Scientist: The target is UPF0145 protein MA03_03915, with this sequence: MSSDRQVIIVTTPGIPGYRVLRVLGLVTGISVRTRGALGRFAAELEAVVGGRGESYIGELRRAREEAVQDLVREALKLGANAVIGVDFETSEILEGFIVVTATGTAVLVEPEDKA

The starting minibinder is: SFEEFVNEYFEIGFKSFESRVRAVFKEMVKVWKKENNTDSPELVKKDYERLDKFLKIMRKRFFKKHLKNMEKLKKMMNQ

In silico complex, binder last:
């Protein structure tokens, strides 16, 4: 499936082989998880013995993926085809609610010309 | 100026983030009240103070990272 990627996402400040044409600004993505949902997973794992960490890691990974998808939507609104310097923050700003934030700098890039 | 350019593009992006976080937080408060069967104004006020503190911290963190990325991009674009 060669058409499922529209926006390049990197954690580094640049993309090897690409030239930055324009800087478009800060973009963010947001994902939320509730304690109720996480609590159900925790209770199920306690009954099975010893698997709690993997279930929480899996759900946290999904939250990050959703935050990235949201970040991509924000970048597309600005006309970006890449986001550089992507980083994640996880916070509990209301008891029982976990907010995962992805941040980055939206840019327009093109492949570098051959010499 | 470069500083004005950096600040302008940061402000637009952070304002979008703040607006979206406040919208999400409003929905979280509704769910919280329902699950805890409470309408206490003091609890809600405390939660909004936590939100304001969170946004102040994130503004500082996001700006620092944004500035660092913009400085690196400036070097790359200027050769």
């Amino acid at each position: 499936m060669s058409s499922d990627r529209q926006v390049i996402i990197v954690t580094t400040p640049g993309i090897p082989g690409y030239r930055v044409l324009r800087v478009l600004g800060l973009v963010t993505g947001i994902s939320v998880r509730t304690r109720g949902a996480l609590g159900r997973f925790a209770a199920e794992l306690e009954a099975v013995v010893g698997g709690r960490g993997e279930s929480y890691i899996g759900e946290l990974r999904r939250a990050r993926e959703e935050a990235v998808q949201d970040l991509v939507r924000e970048a597309l609104k600005l006309g970006a085809n890449a986001v550089i310097g992507v980083d994640f923050e996880t916070s509990e700003i209301l008891e029982g609610f976990i907010v995962v934030t992805a941040t980055g700098t939206a840019v327009l890039v093109e492949p570098e010309d051959k010499a | 100026s470069f500083e004005e350019f950096v600040n302008e593009y940061f402000e637009i992006g952070f304002k979008s983030f703040e607006s979206r976080v406040r919208a999400v937080f409003k929905e979280m408060v509704k769910v919280w009240k329902k699950e805890n069967n409470t309408d206490s104004p003091e609890l809600v006020k405390k939660d909004y103070e936590r939100l304001d503190k969170f946004l102040k911290i994130m503004r500082k963190r996001f700006f620092k990272k944004h500035l660092k990325n913009m400085e690196k991009l400036k070097k790359m674009m200027n050769q």

All structures and binding outcomes here are computed predictions, with nothing measured experimentally.

Evaluate the binder mutant with methionine 28 to glutamine and arginine 50 to glycine: better, worse or equivalent?

Colleague: Predicted to be about equivalent, so the start remains the reference, our best design so far. On the binder's first helix, Gln28 keeps target Val32 and Phe97 but trades Ile93 and Val99 for Thr34. On its second helix, Gly50 gives up a hydrogen bond to the backbone of target Glu92, which seems dispensable.

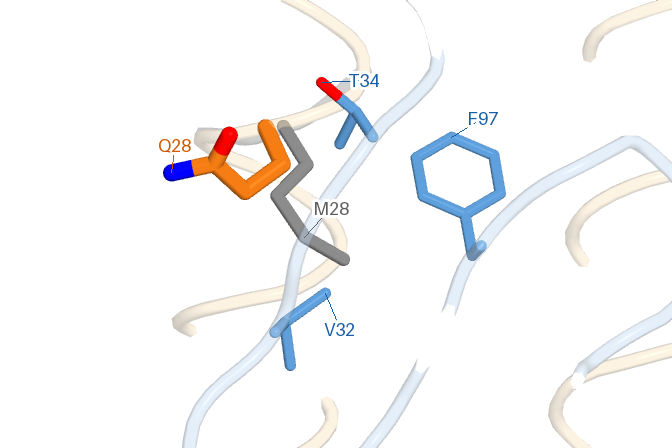
Methionine 28 to glutamine near target Val32, Thr34 and Phe97, with the old binder laid onto the new pose, the old side chain gray, the new orange and target residues blue. Throughout, dashed lines are the polar contacts of just the one model drawn; some don't hold up in repeat predictions, and the text doesn't count them.

Scientist: Is aspartate 47 to glutamine bad news for binding?

Colleague: No, the prediction is good news, and this mutant becomes the reference. Both side chains rest against target Leu94 from the second helix, while binder Arg20 loses contact with target Ile30. The contacts don't explain the gain, though a neutral amide may suit a leucine neighbour better than a charge does.

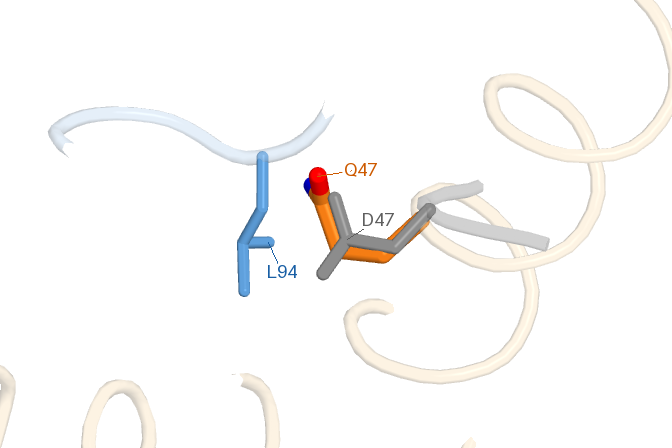
Aspartate 47 to glutamine beside target Leu94.

Scientist: Characterise the effect of phenylalanine 5 to leucine, phenylalanine 10 to tyrosine and arginine 20 to asparagine.

Colleague: Unfavourable: predicted binding suffers. Along the first helix, Leu5 lets go of target Val23, while Tyr10 still meets target Leu26. Arg20 had hydrogen bonds to target Thr28 and salt bridges to Asp70 and Glu74; the short, neutral Asn20 only lies against target Ile30. Losing that network is a plausible cause, though it isn't isolated.

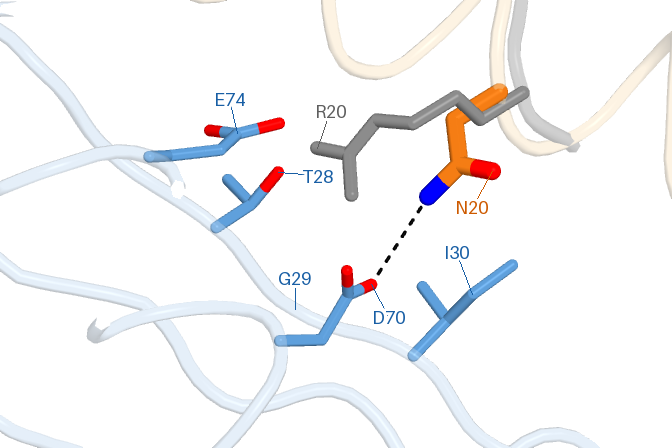
Arginine 20 to asparagine with target Thr28, Ile30, Asp70 and Glu74.

Scientist: Can methionine 28 to leucine with arginine 50 to glutamate be regarded as beneficial?

Colleague: No, it is predicted to be inconsequential. Leu28 keeps target Phe97 and exchanges Ile93 for Val32, one hydrophobic partner for another. Arg50 only grazes the target in the reference, so there is probably little to lose when Glu50 makes no lasting contact.

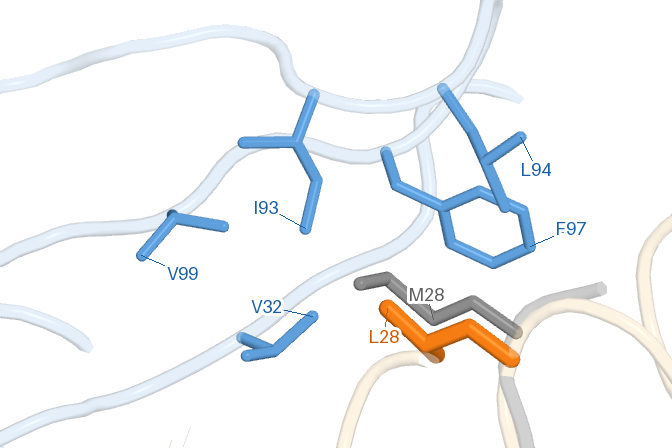
Methionine 28 to leucine among target Val32, Ile93, Leu94, Phe97 and Val99.

Scientist: Do phenylalanine 10 to arginine, phenylalanine 62 to tyrosine and asparagine 69 to serine help or hurt?

Colleague: They hurt predicted binding badly. Arg10 abandons the hydrophobic contact with target Leu26. On the second helix, Tyr62 meets that leucine instead of target Thr28, Thr101 and Thr103, and the shorter Ser69 loses the hydrogen bond to target Thr105. Three holds on the target's strands change together, so the blame can't be divided.

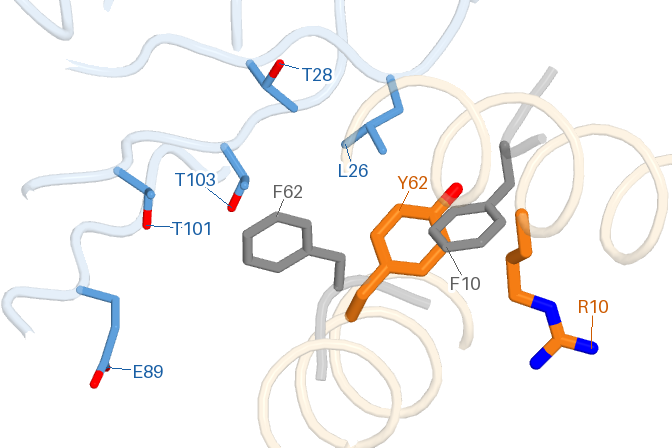
Phenylalanine 62 to tyrosine and phenylalanine 10 to arginine with target Leu26, Thr28, Thr101 and Thr103.

Scientist: What is predicted for phenylalanine 25 to methionine, methionine 28 to glutamate and leucine 73 to methionine?

Colleague: Decline. Met25 keeps target Ile93 and Leu94, and Met73, late in the second helix, adds target Val20, Val23 and Val107 to Ile84. Glu28 trades target Ile93 for Val32 and stays by Phe97, while binder Val31 and Trp32 lose target Phe97 and Leu94 respectively. A charge in that hydrophobic patch may cost more than the added packing returns.

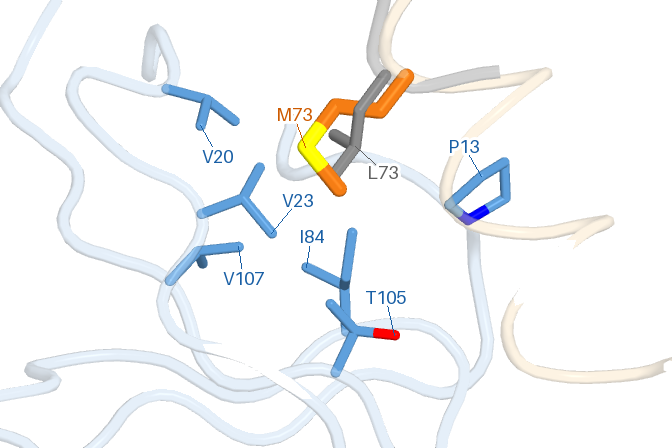
Leucine 73 to methionine among target Val20, Val23, Ile84 and Val107.

Scientist: Evaluate glycine 13 to isoleucine with lysine 65 to tyrosine: better, worse or equivalent?

Colleague: Far worse in the prediction, with no reliable placement of the binder from which to read contacts. In the reference, first-helix Gly13 skims target Leu26, and second-helix Lys65 forms salt bridges with target Asp87 and Glu89. Isoleucine may crowd a close approach, and tyrosine lacks the positive charge; either could matter.

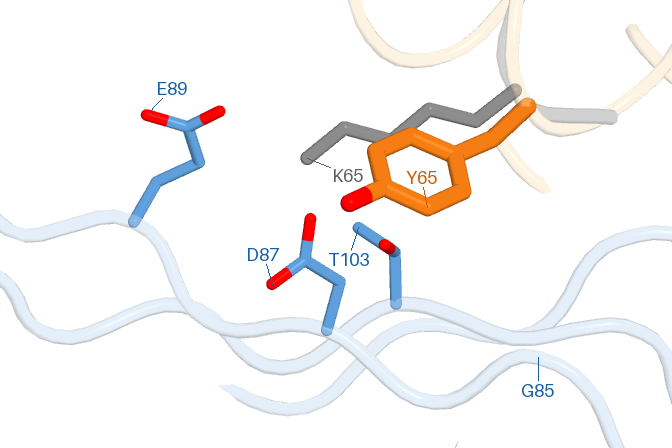
Lysine 65 to tyrosine, with the mutant laid onto the earlier design's pose, near target Asp87 and Glu89.

Scientist: Is methionine 70 to glutamate bad news?

Colleague: Yes, binding is expected to weaken. Met70 sits against target Val23 from the second helix, whereas Glu70 hardly reaches it. Binder His66 also loses target Leu26, and binder Asn69 loses its hydrogen bond to target Thr105. This lone edit suggests the position needs a nonpolar side chain to cover the valine.

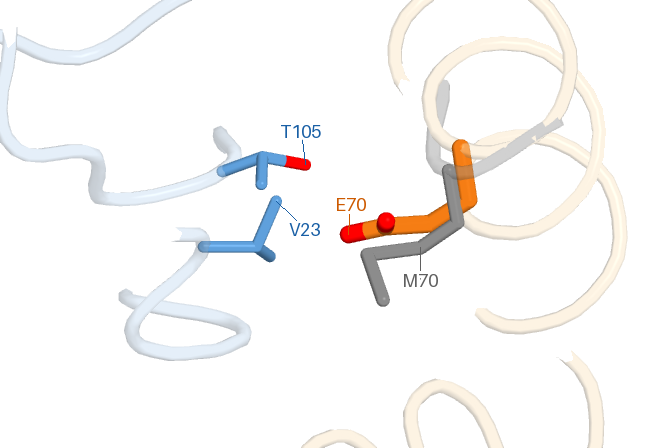
Methionine 70 to glutamate near target Val23 and Thr105.

Scientist: Characterise the effect of valine 24 to glutamine.

Colleague: Neutral: modelled binding is about unaltered, so the reference stands. On the first helix, Gln24 keeps target Val32, hydrogen-bonds to its backbone and reaches Ile30. Nearby contacts rearrange, with binder Phe25 and Met28 leaving target Ile93 for Phe97 and Thr34 respectively, so gains and losses may cancel.

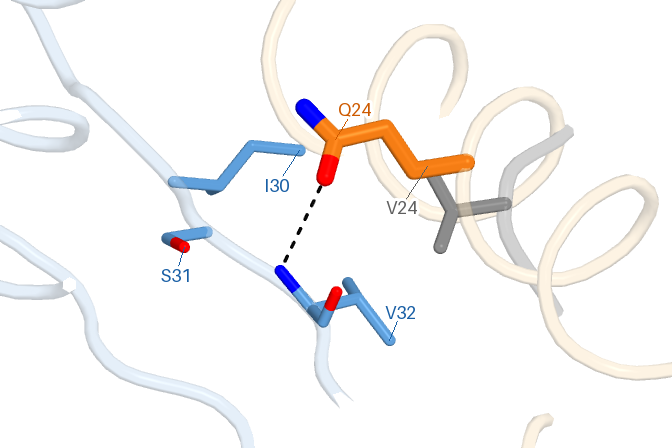
Valine 24 to glutamine beside target Ile30, Ser31 and Val32.

Scientist: Can leucine 51 to methionine with methionine 77 to tryptophan be regarded as beneficial?

Colleague: No, it is predicted to be detrimental. Both second-helix positions only brush the target before and after, 51 at Ile93 and 77 around Val20. The harm may be indirect: binder Val21, Phe62 and Lys65 lose target Ile30, Thr101 and Glu89 respectively, although binder Arg50 gains hydrogen bonds to the target's backbone.

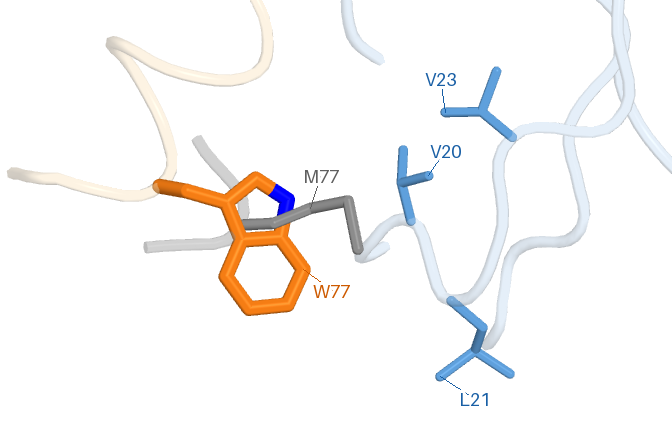
Methionine 77 to tryptophan near target Val20, Leu21 and Val23.

Scientist: Does lysine 65 to arginine help or hurt?

Colleague: Neither, by the prediction. Arg65 preserves the salt bridges to target Asp87 and Glu89 and adds a hydrogen bond to Thr103. Positive charge seems to be what this acidic pair needs, and the reference's lysine already supplies it.

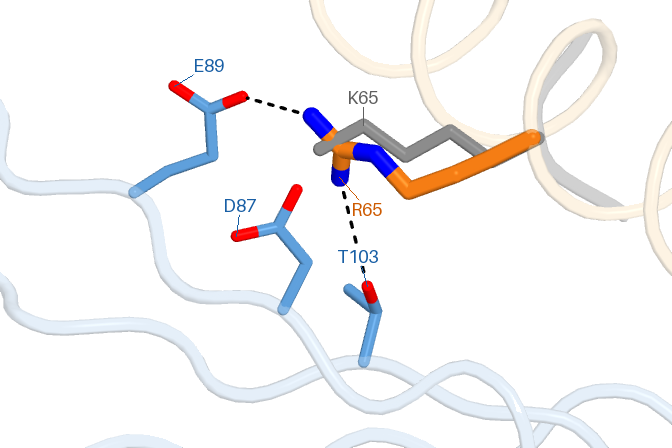
Lysine 65 to arginine with target Asp87, Glu89 and Thr103.

Scientist: Give a verdict on the predicted consequence of phenylalanine 17 to tyrosine with methionine 70 to isoleucine.

Colleague: Improvement. Both edits enter the reference. On the first helix, Tyr17 keeps the ring's contacts with target Thr28, Ile30 and Thr101 and adds a hydrogen bond to Thr101. Ile70 covers target Val23 as methionine did. A hydroxyl-bearing ring plausibly suits this threonine-rich surface, though neither edit is tested alone.

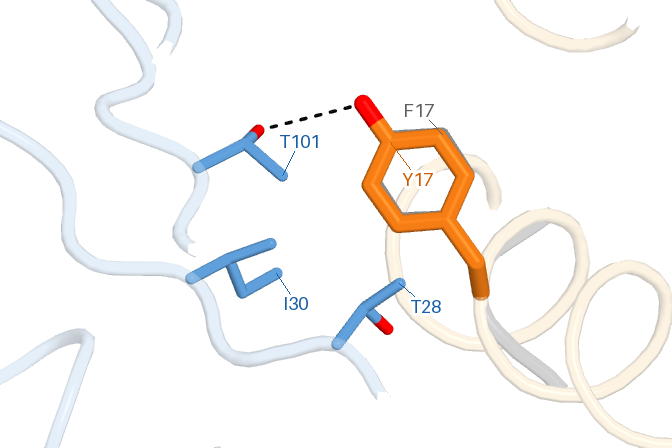
Phenylalanine 17 to tyrosine with target Thr28, Ile30 and Thr101.

Scientist: Evaluate phenylalanine 10 to isoleucine, arginine 20 to tyrosine and leucine 73 to phenylalanine: better, worse or equivalent?

Colleague: A far worse binder, as computed. Ile10 scarcely reaches target Leu26. Tyr20 meets target Ile30 and hydrogen-bonds to Asp70, but forfeits both salt bridges and the bonds to Thr28. Phe73 adds target Val23 to Val20 and Ile84. The losses at binder positions 10 and 20 look the likelier causes.

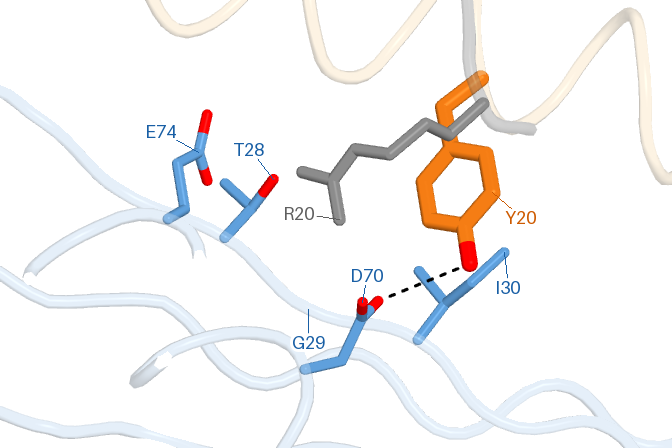
Arginine 20 to tyrosine with target Thr28, Ile30, Asp70 and Glu74.

Scientist: Is phenylalanine 5 to tyrosine with isoleucine 70 to methionine bad news?

Colleague: No, the prediction is neither good nor bad, and the reference stays. Tyr5 turns a glancing contact with target Val23 into packing and a backbone hydrogen bond, while binder Arg20 loses its salt bridge to target Glu74. Met70 covers the same valine as Ile70, which hints that Tyr17 mattered more in the earlier pair.

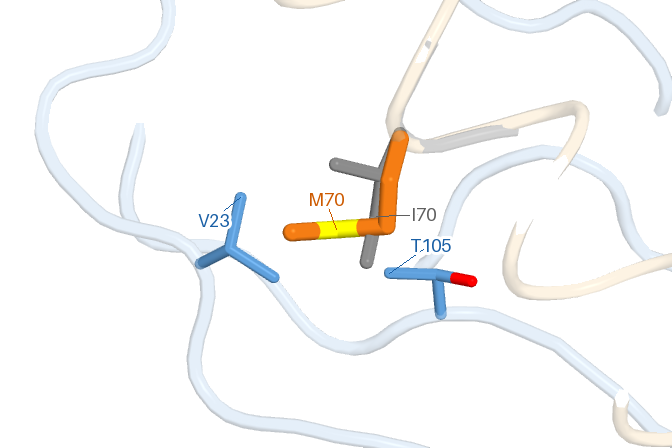
Isoleucine 70 to methionine near target Val23 and Thr105.

Scientist: Characterise the effect of valine 24 to glutamine combined with phenylalanine 62 to isoleucine.

Colleague: Favourable: predicted binding improves, and this is the new reference. Where Val24 made only light contact, Gln24 lies against target Val32 and bonds to its backbone. The smaller Ile62 keeps target Leu26 and Thr103 but releases Thr28 and Thr101. Gln24 alone was neutral in an earlier reference, so the gain could reflect Ile62, the pairing or the changed background.

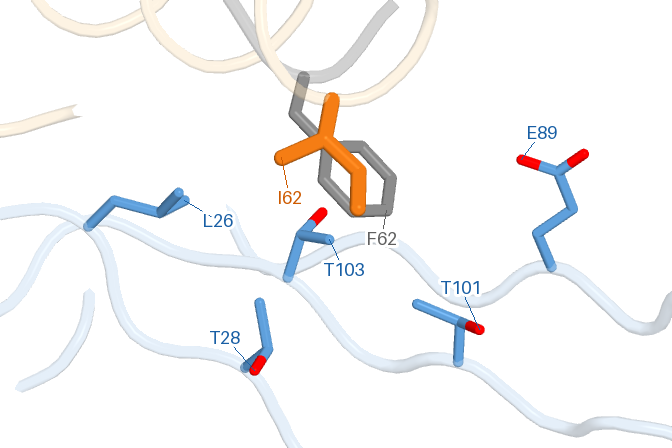
Phenylalanine 62 to isoleucine among target Leu26, Thr28, Thr101 and Thr103.

Scientist: Can tyrosine 9 to threonine, arginine 20 to lysine and arginine 50 to glycine be regarded as beneficial?

Colleague: Yes, they are predicted to be beneficial, and all three join the reference. On the first helix, Thr9 keeps target Gly25 but drops Leu24. Lys20 retains the hydrogen bonds to target Thr28 and the salt bridges to Asp70 and Glu74. Gly50 largely withdraws from target Leu94. Elsewhere, binder Glu35 and Leu73 gain target Thr34 and Thr105 respectively. The helices may settle better, but the contacts single out no edit.

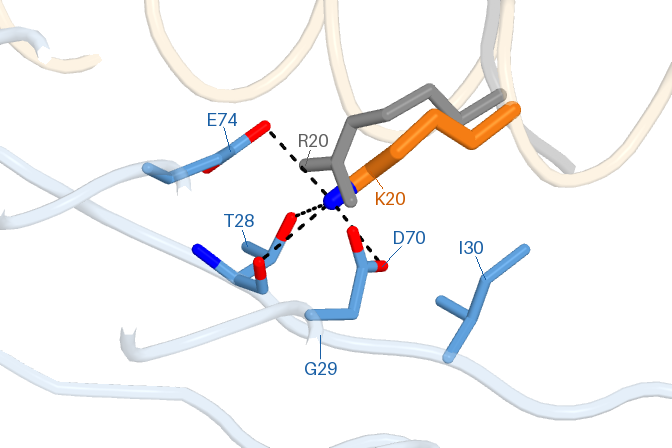
Arginine 20 to lysine with target Thr28, Ile30, Asp70 and Glu74.

Scientist: Does asparagine 69 to glutamine help or hurt?

Colleague: Neither, as modelled, so Asn69 stays. It hydrogen-bonds to target Thr105 and the backbone of Gly85. The longer Gln69 bonds instead to the backbone of target Pro13 and leans on Ile84 and Thr105, apparently an even trade.

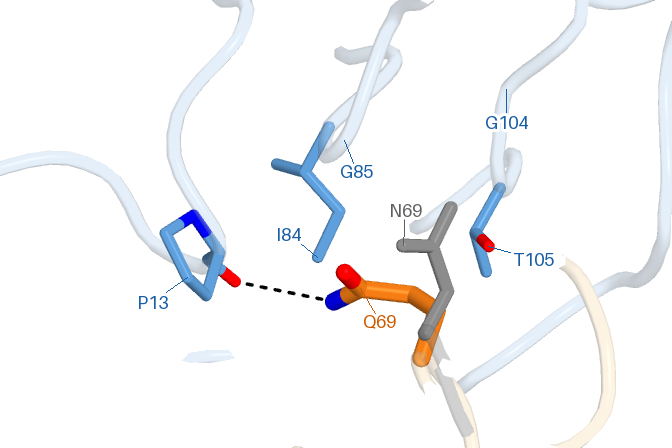
Asparagine 69 to glutamine near target Pro13, Ile84, Gly85 and Thr105.

Scientist: Which design is best overall?

Colleague: The current reference, predicted to bind far better than the start, with a confidently modelled interface. Its edits give it Thr9, Tyr17, Lys20, Gln24, Gln47, Gly50, Ile62 and Ile70.

Its sequence is: SFEEFVNETFEIGFKSYESKVRAQFKEMVKVWKKENNTDSPELVKKQYEGLDKFLKIMRKRIFKKHLKNIEKLKKMMNQ

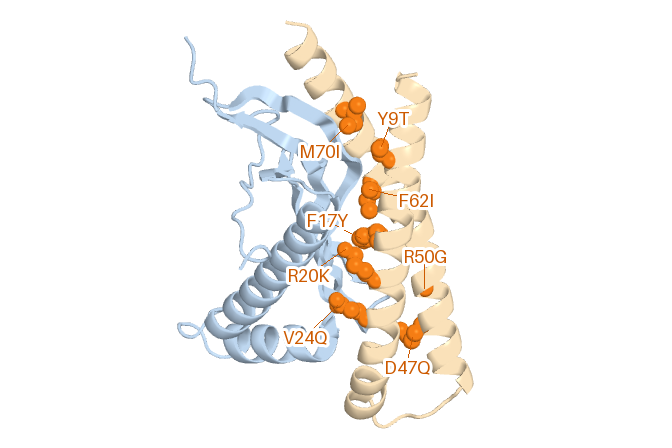
The whole final complex, with the target pale blue, the binder pale orange and side chains that differ from the start as orange spheres.

Scientist: What does this target want from a binder?

Colleague: The predictions favour two helices covering its strands, with a positive charge at each of two acidic sites. That means lysine or arginine at binder position 20, facing target Asp70 and Glu74, and at position 65, facing target Asp87 and Glu89.

They also favour nonpolar cover: binder Phe10 and Ile62 on target Leu26, isoleucine or methionine at 70 on target Val23, and binder Phe25 and Met28 around target Phe97. Neutral polar groups fit alongside, with Tyr17 bonding to target Thr101, Gln24 bonding to the backbone of target Val32, and glutamine preferred over aspartate at 47. Binder position 50 needs no side chain.

They argue most directly against glutamate at binder position 70. On the weaker evidence of combined edits, avoid glutamate at 28, bulk at 13, losing the ring at 10 or removing the charge at 20 or 65. An extra hydrogen bond alone does not ensure better predicted binding.